The target was YgfB, a UPF0149 protein from Salmonella enteritidis PT4.

Target sequence: MSIQNEMPGYNEMNRFLNQQGAGLTPAEMHGLISGMICGGNNDSSWQPLLHDLTNEGLAFGHELAQALRKMHAATSDALEDDGFLFQLYLPEGDDVSVFDRADALAGWVNHFLLGLGVTQPKLDKVTGETGEAIDDLRNIAQLGYDESEDQEELEMSLEEIIEYVRVAALLCHDTFTRQQPTAPEVRKPTLH

Starting binder: PELRSRPSQSLERIAEQARTKMYNMVGKFFAARSEEKRRAVIEFYRRRLERSKSPRGREAVEDFIEFLESGLSYEEFLELKARRAR

Modelled complex:
């Protein structure tokens, strides 16, 4: 069952990443993993690919490696079927500003695009609704804000952008995995 | 890279464009689903609403739930909201 493979909380994941010196936030890591999955990666090659992209080819220490396997499994599960339960992994809590969340979203999108790009070599040639969504994601990755702006308006705007990013990711997943061959079983034999 | 500065784009401007696409995409998905799945989708957004701590963020989610429950197209929903505004 995926309950026993649930991702760590955001702050716990951030601690693991900091201890490793990985240089990525939890949002960036989740974005990258999500991008690789949505781009069609469907086997265990995600791990060496992740190491190449984020750790100079070196494997992570045990705690971080285990946490990332849980993140990957939870993300894969959420994207099955129509993927509607898929959610972005962003900071939350009373001590998190709208600016912190906006920065995390931009980082998530940047790394999602990286994950798509390493799995889809002709990403820049994609057209139609999916191509428009990818163009939108590129714009969102460059989002900015003036800290003197009304924070309540920024929070409303941010919620809408987060949801669009989620739906755009689902569209990418559908597009790049529509004719995917039977995928090897990537989950451990635990109950979902 | 360094020569490419990060251009400032207003979150409000980005959100405005994204809102139309998101409403249309999720609205079409929602309308095409079984009653059981539609309830699950509404529940998903209600759980997001419970976690939101921002009044304006909550308003955005509340508006979206109202849209989904209305059965209207996004264009019809905008017309309805415009008629309610003075």
């Amino acid at each position: 069952m995926s309950i026993q493979n649930e991702m760590p909380g955001y702050n716990e994941m951030n601690r693991f990443l900091n201890q490793q010196g990985a240089g990525l936030t939890p949002a960036e890591m989740h974005g990258l993993i999500s991008g690789m999955i949505c781009g069609g990666n469907n086997d265990s090659s995600w791990q060496p690919l992740l190491h190449d992209l984020t750790n100079e080819g070196l494997a992570f220490g045990h705690e971080l490696a285990q946490a990332l396997r849980k993140m990957h499994a939870a993300t894969s599960d959420a994207l099955e079927d129509d993927g509607f339960l898929f959610q972005l992994y962003l900071p939350e809590g009373d001590d998190v500003s709208v600016f912190d969340r906006a920065d995390a979203l931009a980082g998530w999108v940047n790394h999602f695009l990286l994950g798509l790009g390493v799995t889809q070599p002709k990403l820049d040639k994609v057209t139609g609704e999916t191509g428009e969504a990818i163009d939108d994601l590129r714009n969102i990755a460059q989002l900015g804000y003036d800290e003197s702006e009304d924070q309540e308006e920024l929070e409303m705007s941010l919620e809408e952008i987060i949801e669009y990013v989620r739906v755009a990711a689902l569209l990418c997943h559908d597009t790049f995995t529509r004719q995917q061959p039977t995928a090897p079983e990537v989950r451990k034999p635990t109950l979902h | 890279p360094e020569l490419r500065s990060r251009p400032s784009q207003s979150l409000e401007r980005i959100a405005e464009q994204a809102r139309t696409k998101m409403y249309n995409m999720v609205g079409k998905f929602f309308a095409a689903r079984s009653e059981e799945k539609r309830r699950a989708v509404i529940e998903f957004y209600r759980r997001r609403l419970e976690r939101s701590k921002s009044p304006r963020g909550r308003e955005a989610v509340e508006d979206f739930i109202e849209f989904l429950e209305s059965g209207l197209s996004y264009e019809e929903f905008l017309e309805l909201k415009a008629r309610r505004a003075r």

Nothing was measured at the bench; every structure and every effect on binding was predicted by a computational model.

The first mutant, F29N+P55N, appeared in this model to leave the binder worse at binding. F29, on binder helix 1, had rested against target D82 and F84, whereas the asparagine found no lasting partner. On helix 3, N55 gained a backbone hydrogen bond to target E152. Losing the aromatic contact may have outweighed that gain, though neither mutation was tested alone. The starting design remained the baseline.

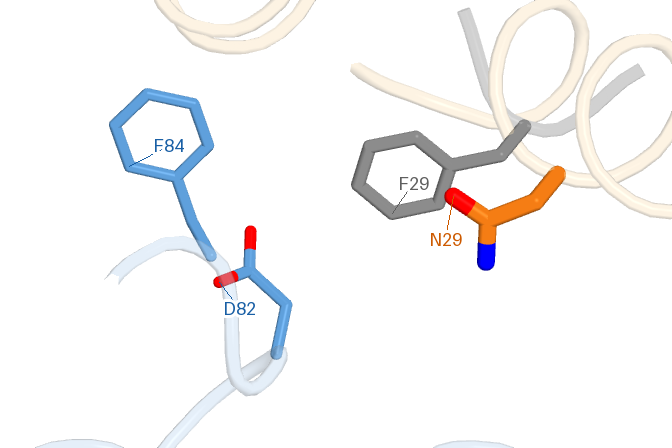
F29N beside target D82 and F84, with the old side chain gray, the new one orange and target residues blue. These views use one predicted model apiece and draw its polar contacts as dashes; the description keeps to bonds found in a majority of the models.

As a result of R56N, predicted affinity fell. The arginine on binder helix 3 had lain along target E152 and M156 and formed a salt bridge with E153. Asparagine only grazed M156, so this acidic patch seemed to favor a long, positively charged side chain.

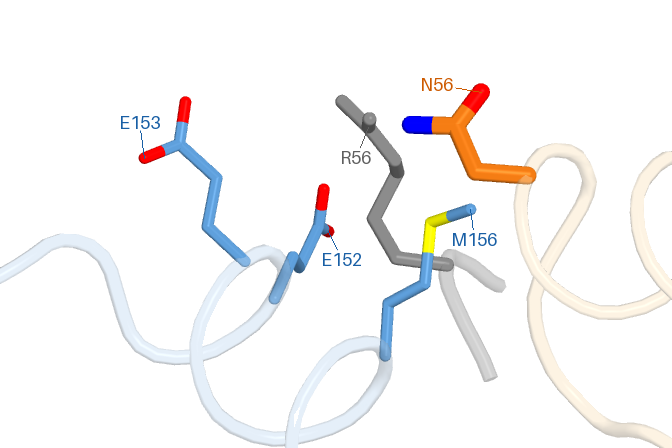
R56N with target E152, E153 and M156.

Modeling suggested that, with A15L, the binder lost a great deal of affinity. This helix 1 alanine had sat against target S157 and I161. Leucine kept both and reached E160, but binder I14 came off target I140 and I161, and binder A18 off target Y164. The extra bulk probably wedged the helices apart.

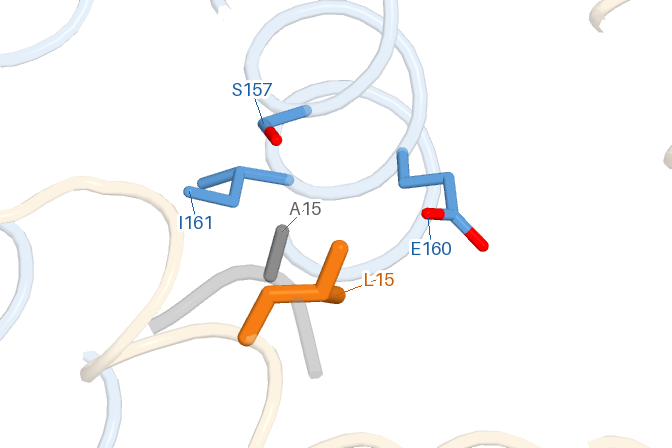
A15L with target S157, E160 and I161.

In the calculations, F44S+Y45W appeared to compromise binding severely. On binder helix 2, serine kept the phenylalanine's contact with target F84 but not with L85 or R166. Tryptophan still hydrogen-bonded to target E163, but gave up the tyrosine's bond to R166 and its contact with F84. The binder shifted, suggesting that one or both original rings had helped seat it.

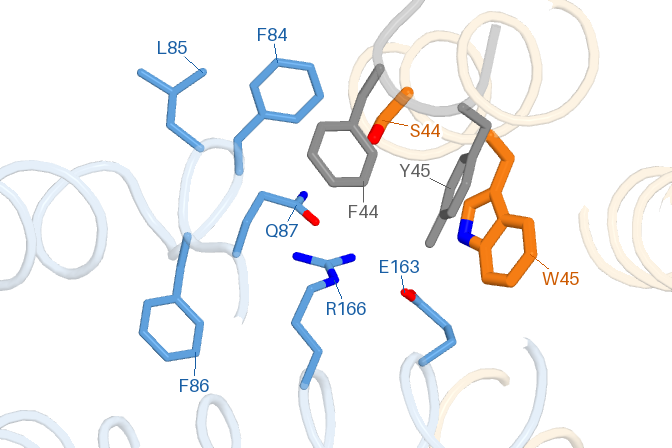
F44S+Y45W near target F84, L85, E163 and R166.

K21Y+G57Y left the binder far worse at binding in the model. Binder K21, on helix 1, had paired with target D136 and leaned on Y164, while G57, on helix 3, had just brushed target M156. The mutant could not be placed reliably, so lost charge and crowding by the new rings were only possible explanations.

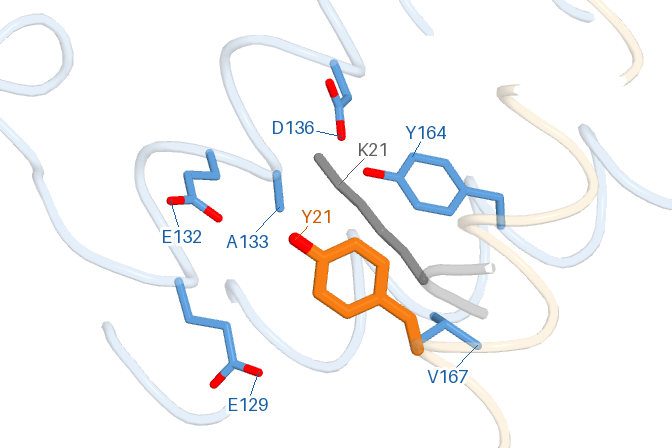
K21Y near target E132, D136 and Y164.

With L3R+D63N, a little predicted affinity was gained. Neither leucine nor arginine at binder loop position 3 held a steady contact, and N63 on helix 3 only skimmed target M156. Elsewhere, binder L11 reached target L158, F29 reached target L170 and R33 paired with target D82, while K21 left target Y164. The mutated residues' own contacts did not explain the gain. This mutant became the baseline.

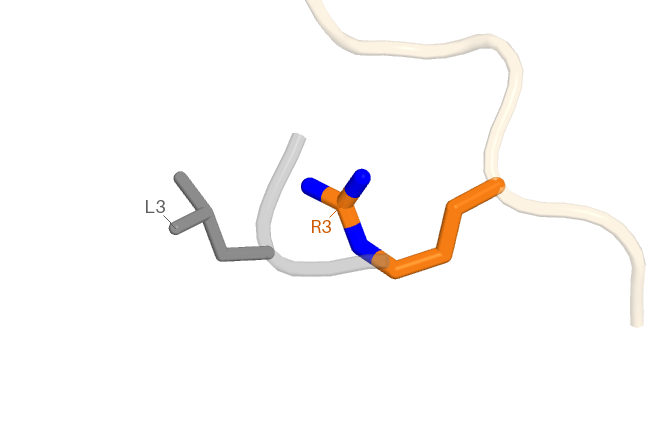
L3R, with the old binder laid onto the new pose and no target residue close enough to draw.

Modeling suggested that, after Q9G, the binder retained about the same affinity. This loop position hydrogen-bonded to target G144 backbone to backbone, which requires no side chain, and glycine kept the bond. The mutation was not carried forward.

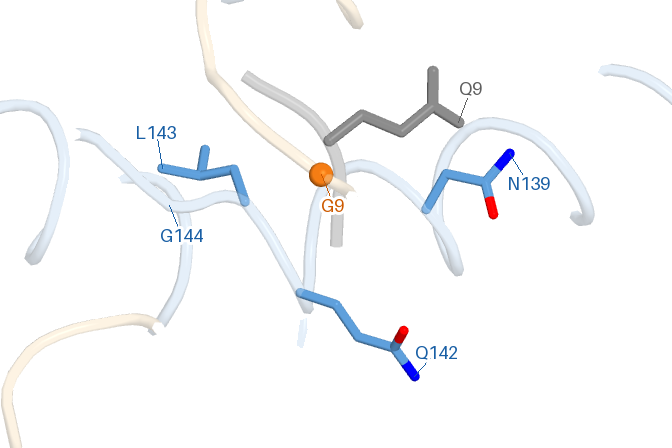
Q9G with target N139, Q142, L143 and G144.

V26A+Y45L appeared to weaken computed binding. On binder helix 1, alanine scarcely reached target V167, against which valine had nestled. On helix 2, leucine had no hydroxyl to maintain the tyrosine's hydrogen bonds to target E163 and R166. Either loss could have accounted for the decline.

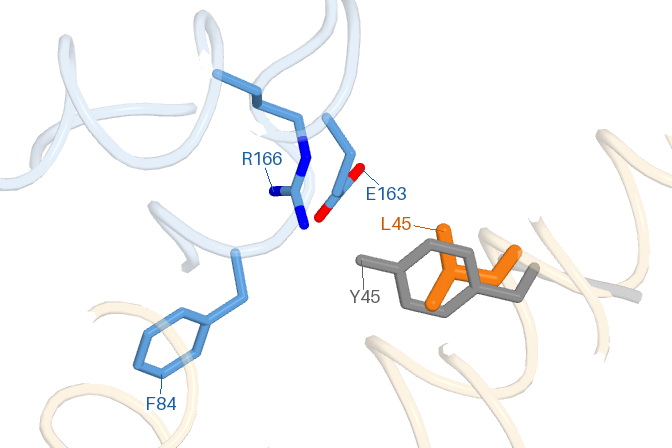
Y45L with target F84, E163 and R166.

In this model, P55Y+R56M seemed to make a poorer binder. Both helix 3 residues found partners: Y55 hydrogen-bonded to target E159, and M56 settled against target S97, V98 and E155. But the salt bridge to target E153 vanished, the pose shifted, and binder Q9 and L11 lost their backbone bonds to target G144. The new contacts apparently did not make up for the old.

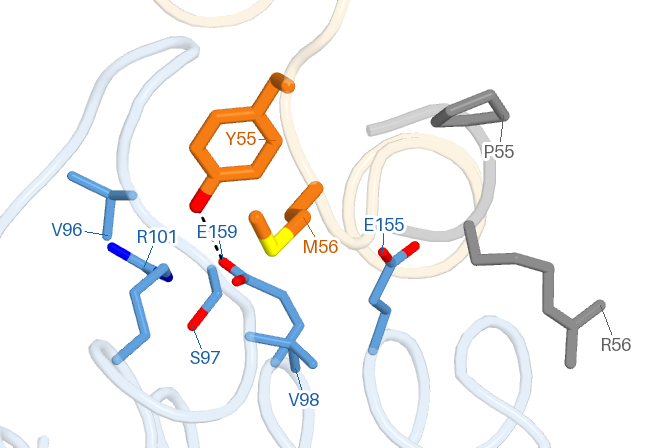
P55Y+R56M near target S97, V98, E155 and E159, with the old binder laid onto the new pose.

As a result of A15L+Y45N, much predicted affinity was lost. Leucine on binder helix 1 again touched target S157, E160 and I161, while asparagine on helix 2 lost the tyrosine's hold on target E163 and R166. The binder moved and its backbone bonds to target G144 broke. Since A15L alone had already been very costly, the share due to Y45N was unclear.

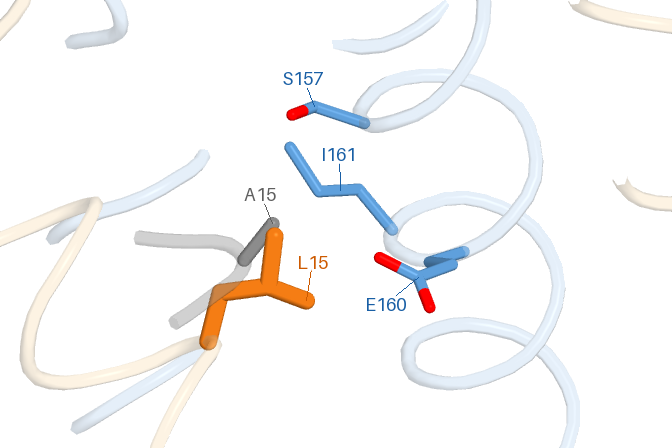
A15L in the double mutant, with target S157, E160 and I161.

Modeling indicated that, with M22L+R33M, the binder gained affinity. Leucine on helix 1 met the same target residues as methionine had: E160, E163 and Y164. In the binder loop, M33 gave up the arginine's salt bridge and hydrogen bond to target D82. The less flexible leucine may have fitted its site better, but the contacts offered no clear explanation, and neither mutation was isolated. Both joined the baseline.

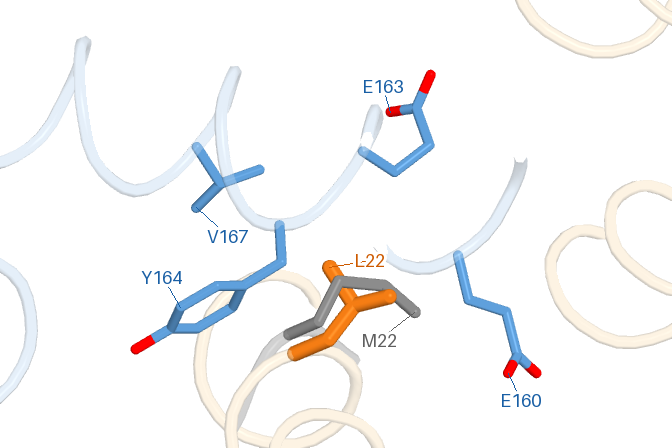
M22L with target E160, E163, Y164 and V167.

By the predictions, R56K+G57Y compromised binding. On binder helix 3, lysine preserved the salt bridge to target E153 and the contact with M156, but lost E152. The tyrosine lay against target E159, and binder R48 lost its salt bridge to that residue. Charge alone may not have replaced arginine, or the ring may have intruded where glycine had left room.

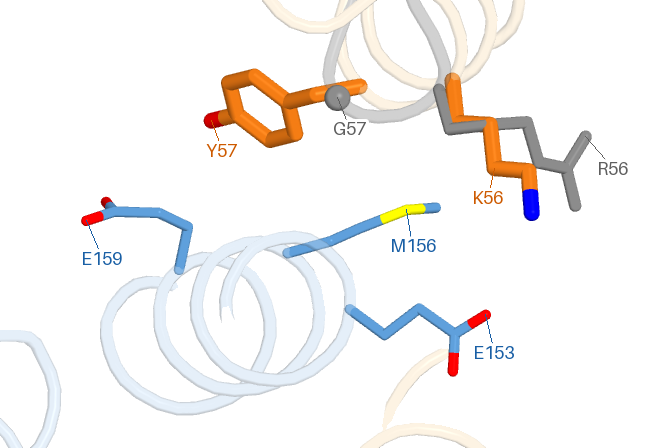
R56K+G57Y near target E153, M156 and E159, with the old binder laid onto the new pose.

V26Y+S54Y appeared to leave the modeled binder much worse at binding. Y26 on helix 1 still touched target V167. Binder loop residue 54 traded its hydrogen bond to target E152 for one to the backbone of V96, and added contact with R101. Meanwhile, binder L11 came away from target L143 and L154. One or both rings were perhaps too large to let helix 1 sit as before.

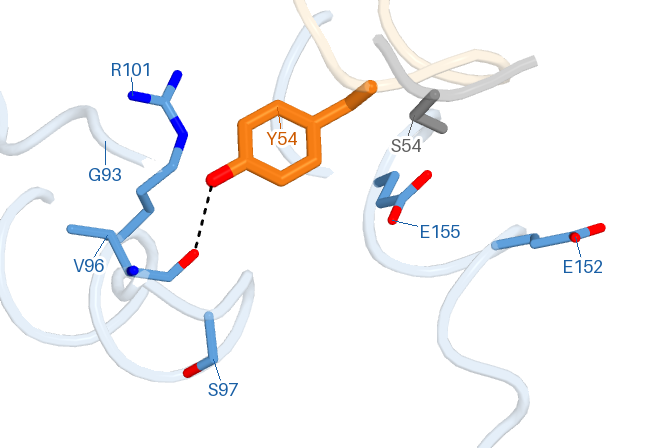
S54Y near target V96, R101, E152 and E155.

Through S8G, predicted affinity was gained. Like serine, glycine in this binder loop only brushed target Q142, L143 and G144. The new contacts lay nearer the N-terminus: binder R3 made a backbone hydrogen bond to target E147, and R4 met target F99 and paired with D100, although binder K28 lost its salt bridge to target E129. Glycine's backbone freedom plausibly let the tail lie down on the target. This mutant became the baseline.

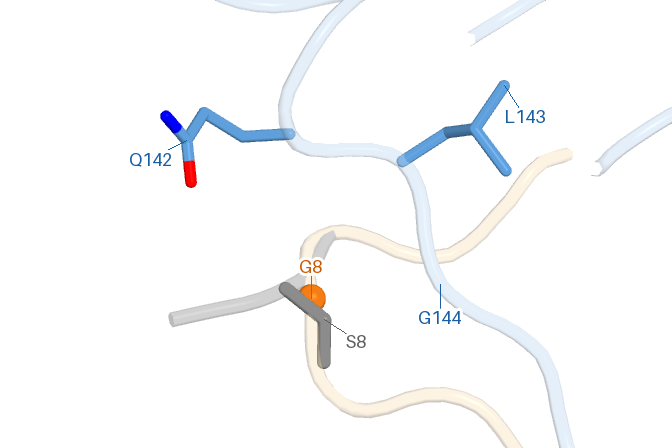
S8G with target Q142, L143 and G144.

In the calculations, F44H+R56F appeared to impair binding badly. Histidine on binder helix 2 hydrogen-bonded to target Q87 and the backbone of F84, but gave up packing against L85, Q87 and R166. Phenylalanine on helix 3 touched only target E152 and could not pair with E153. Polar bonds apparently failed to offset the lost packing and charge.

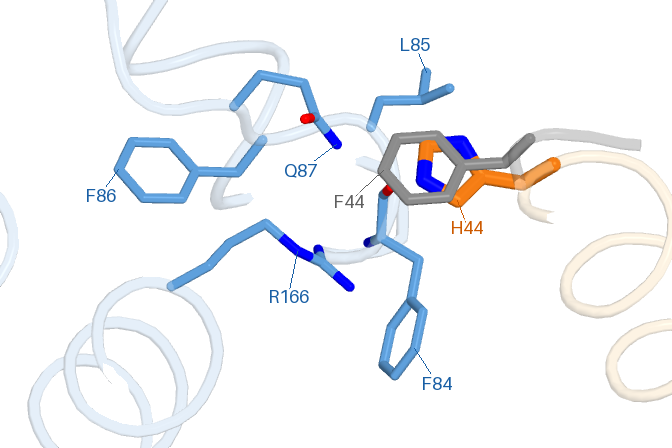
F44H near target F84, L85, Q87 and R166.

The best design overall therefore carried L3R+S8G+M22L+R33M+D63N. It was predicted to bind far better than the start, with a confidently modeled interface.

Final binder: PERRSRPGQSLERIAEQARTKLYNMVGKFFAAMSEEKRRAVIEFYRRRLERSKSPRGREAVENFIEFLESGLSYEEFLELKARRAR

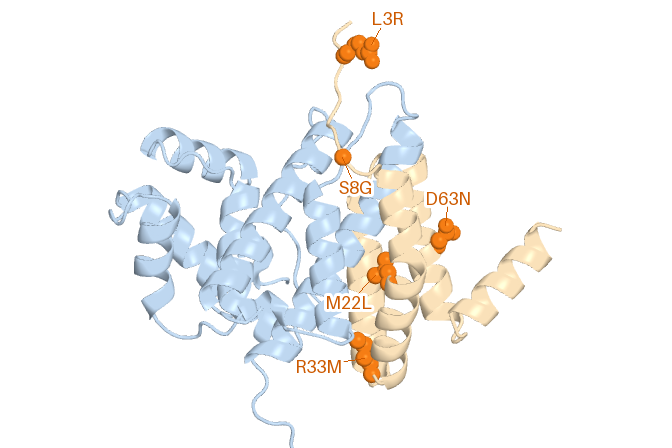
The final complex, with the target pale blue, the binder pale orange and side chains that differ from the start as orange spheres.

Taken together, the predictions favored a close-fitting hydrophobic face on binder helix 1: L11 and I14 against target L143 and I161, a small alanine at 15, and L22, M25 and V26 around target V167. On helix 2, they favored phenylalanine at 44 against target L85 and R166, and tyrosine at 45 bonding to target E163 and R166, though both positions were varied only in double mutants. Basic residues complemented the acidic target, most clearly binder R56 at target E153, with binder K21 also pairing with target D136. In the binder's tail, the model preferred glycine at 8 and accepted glutamine or glycine at 9, where the backbone made the bond.

The predictions argued against extra bulk at binder position 15 and, less certainly, against tyrosines at 21, 26, 54 and 57. Every mutant that replaced F44, Y45 or R56 was predicted to bind worse, even when it gained contacts elsewhere.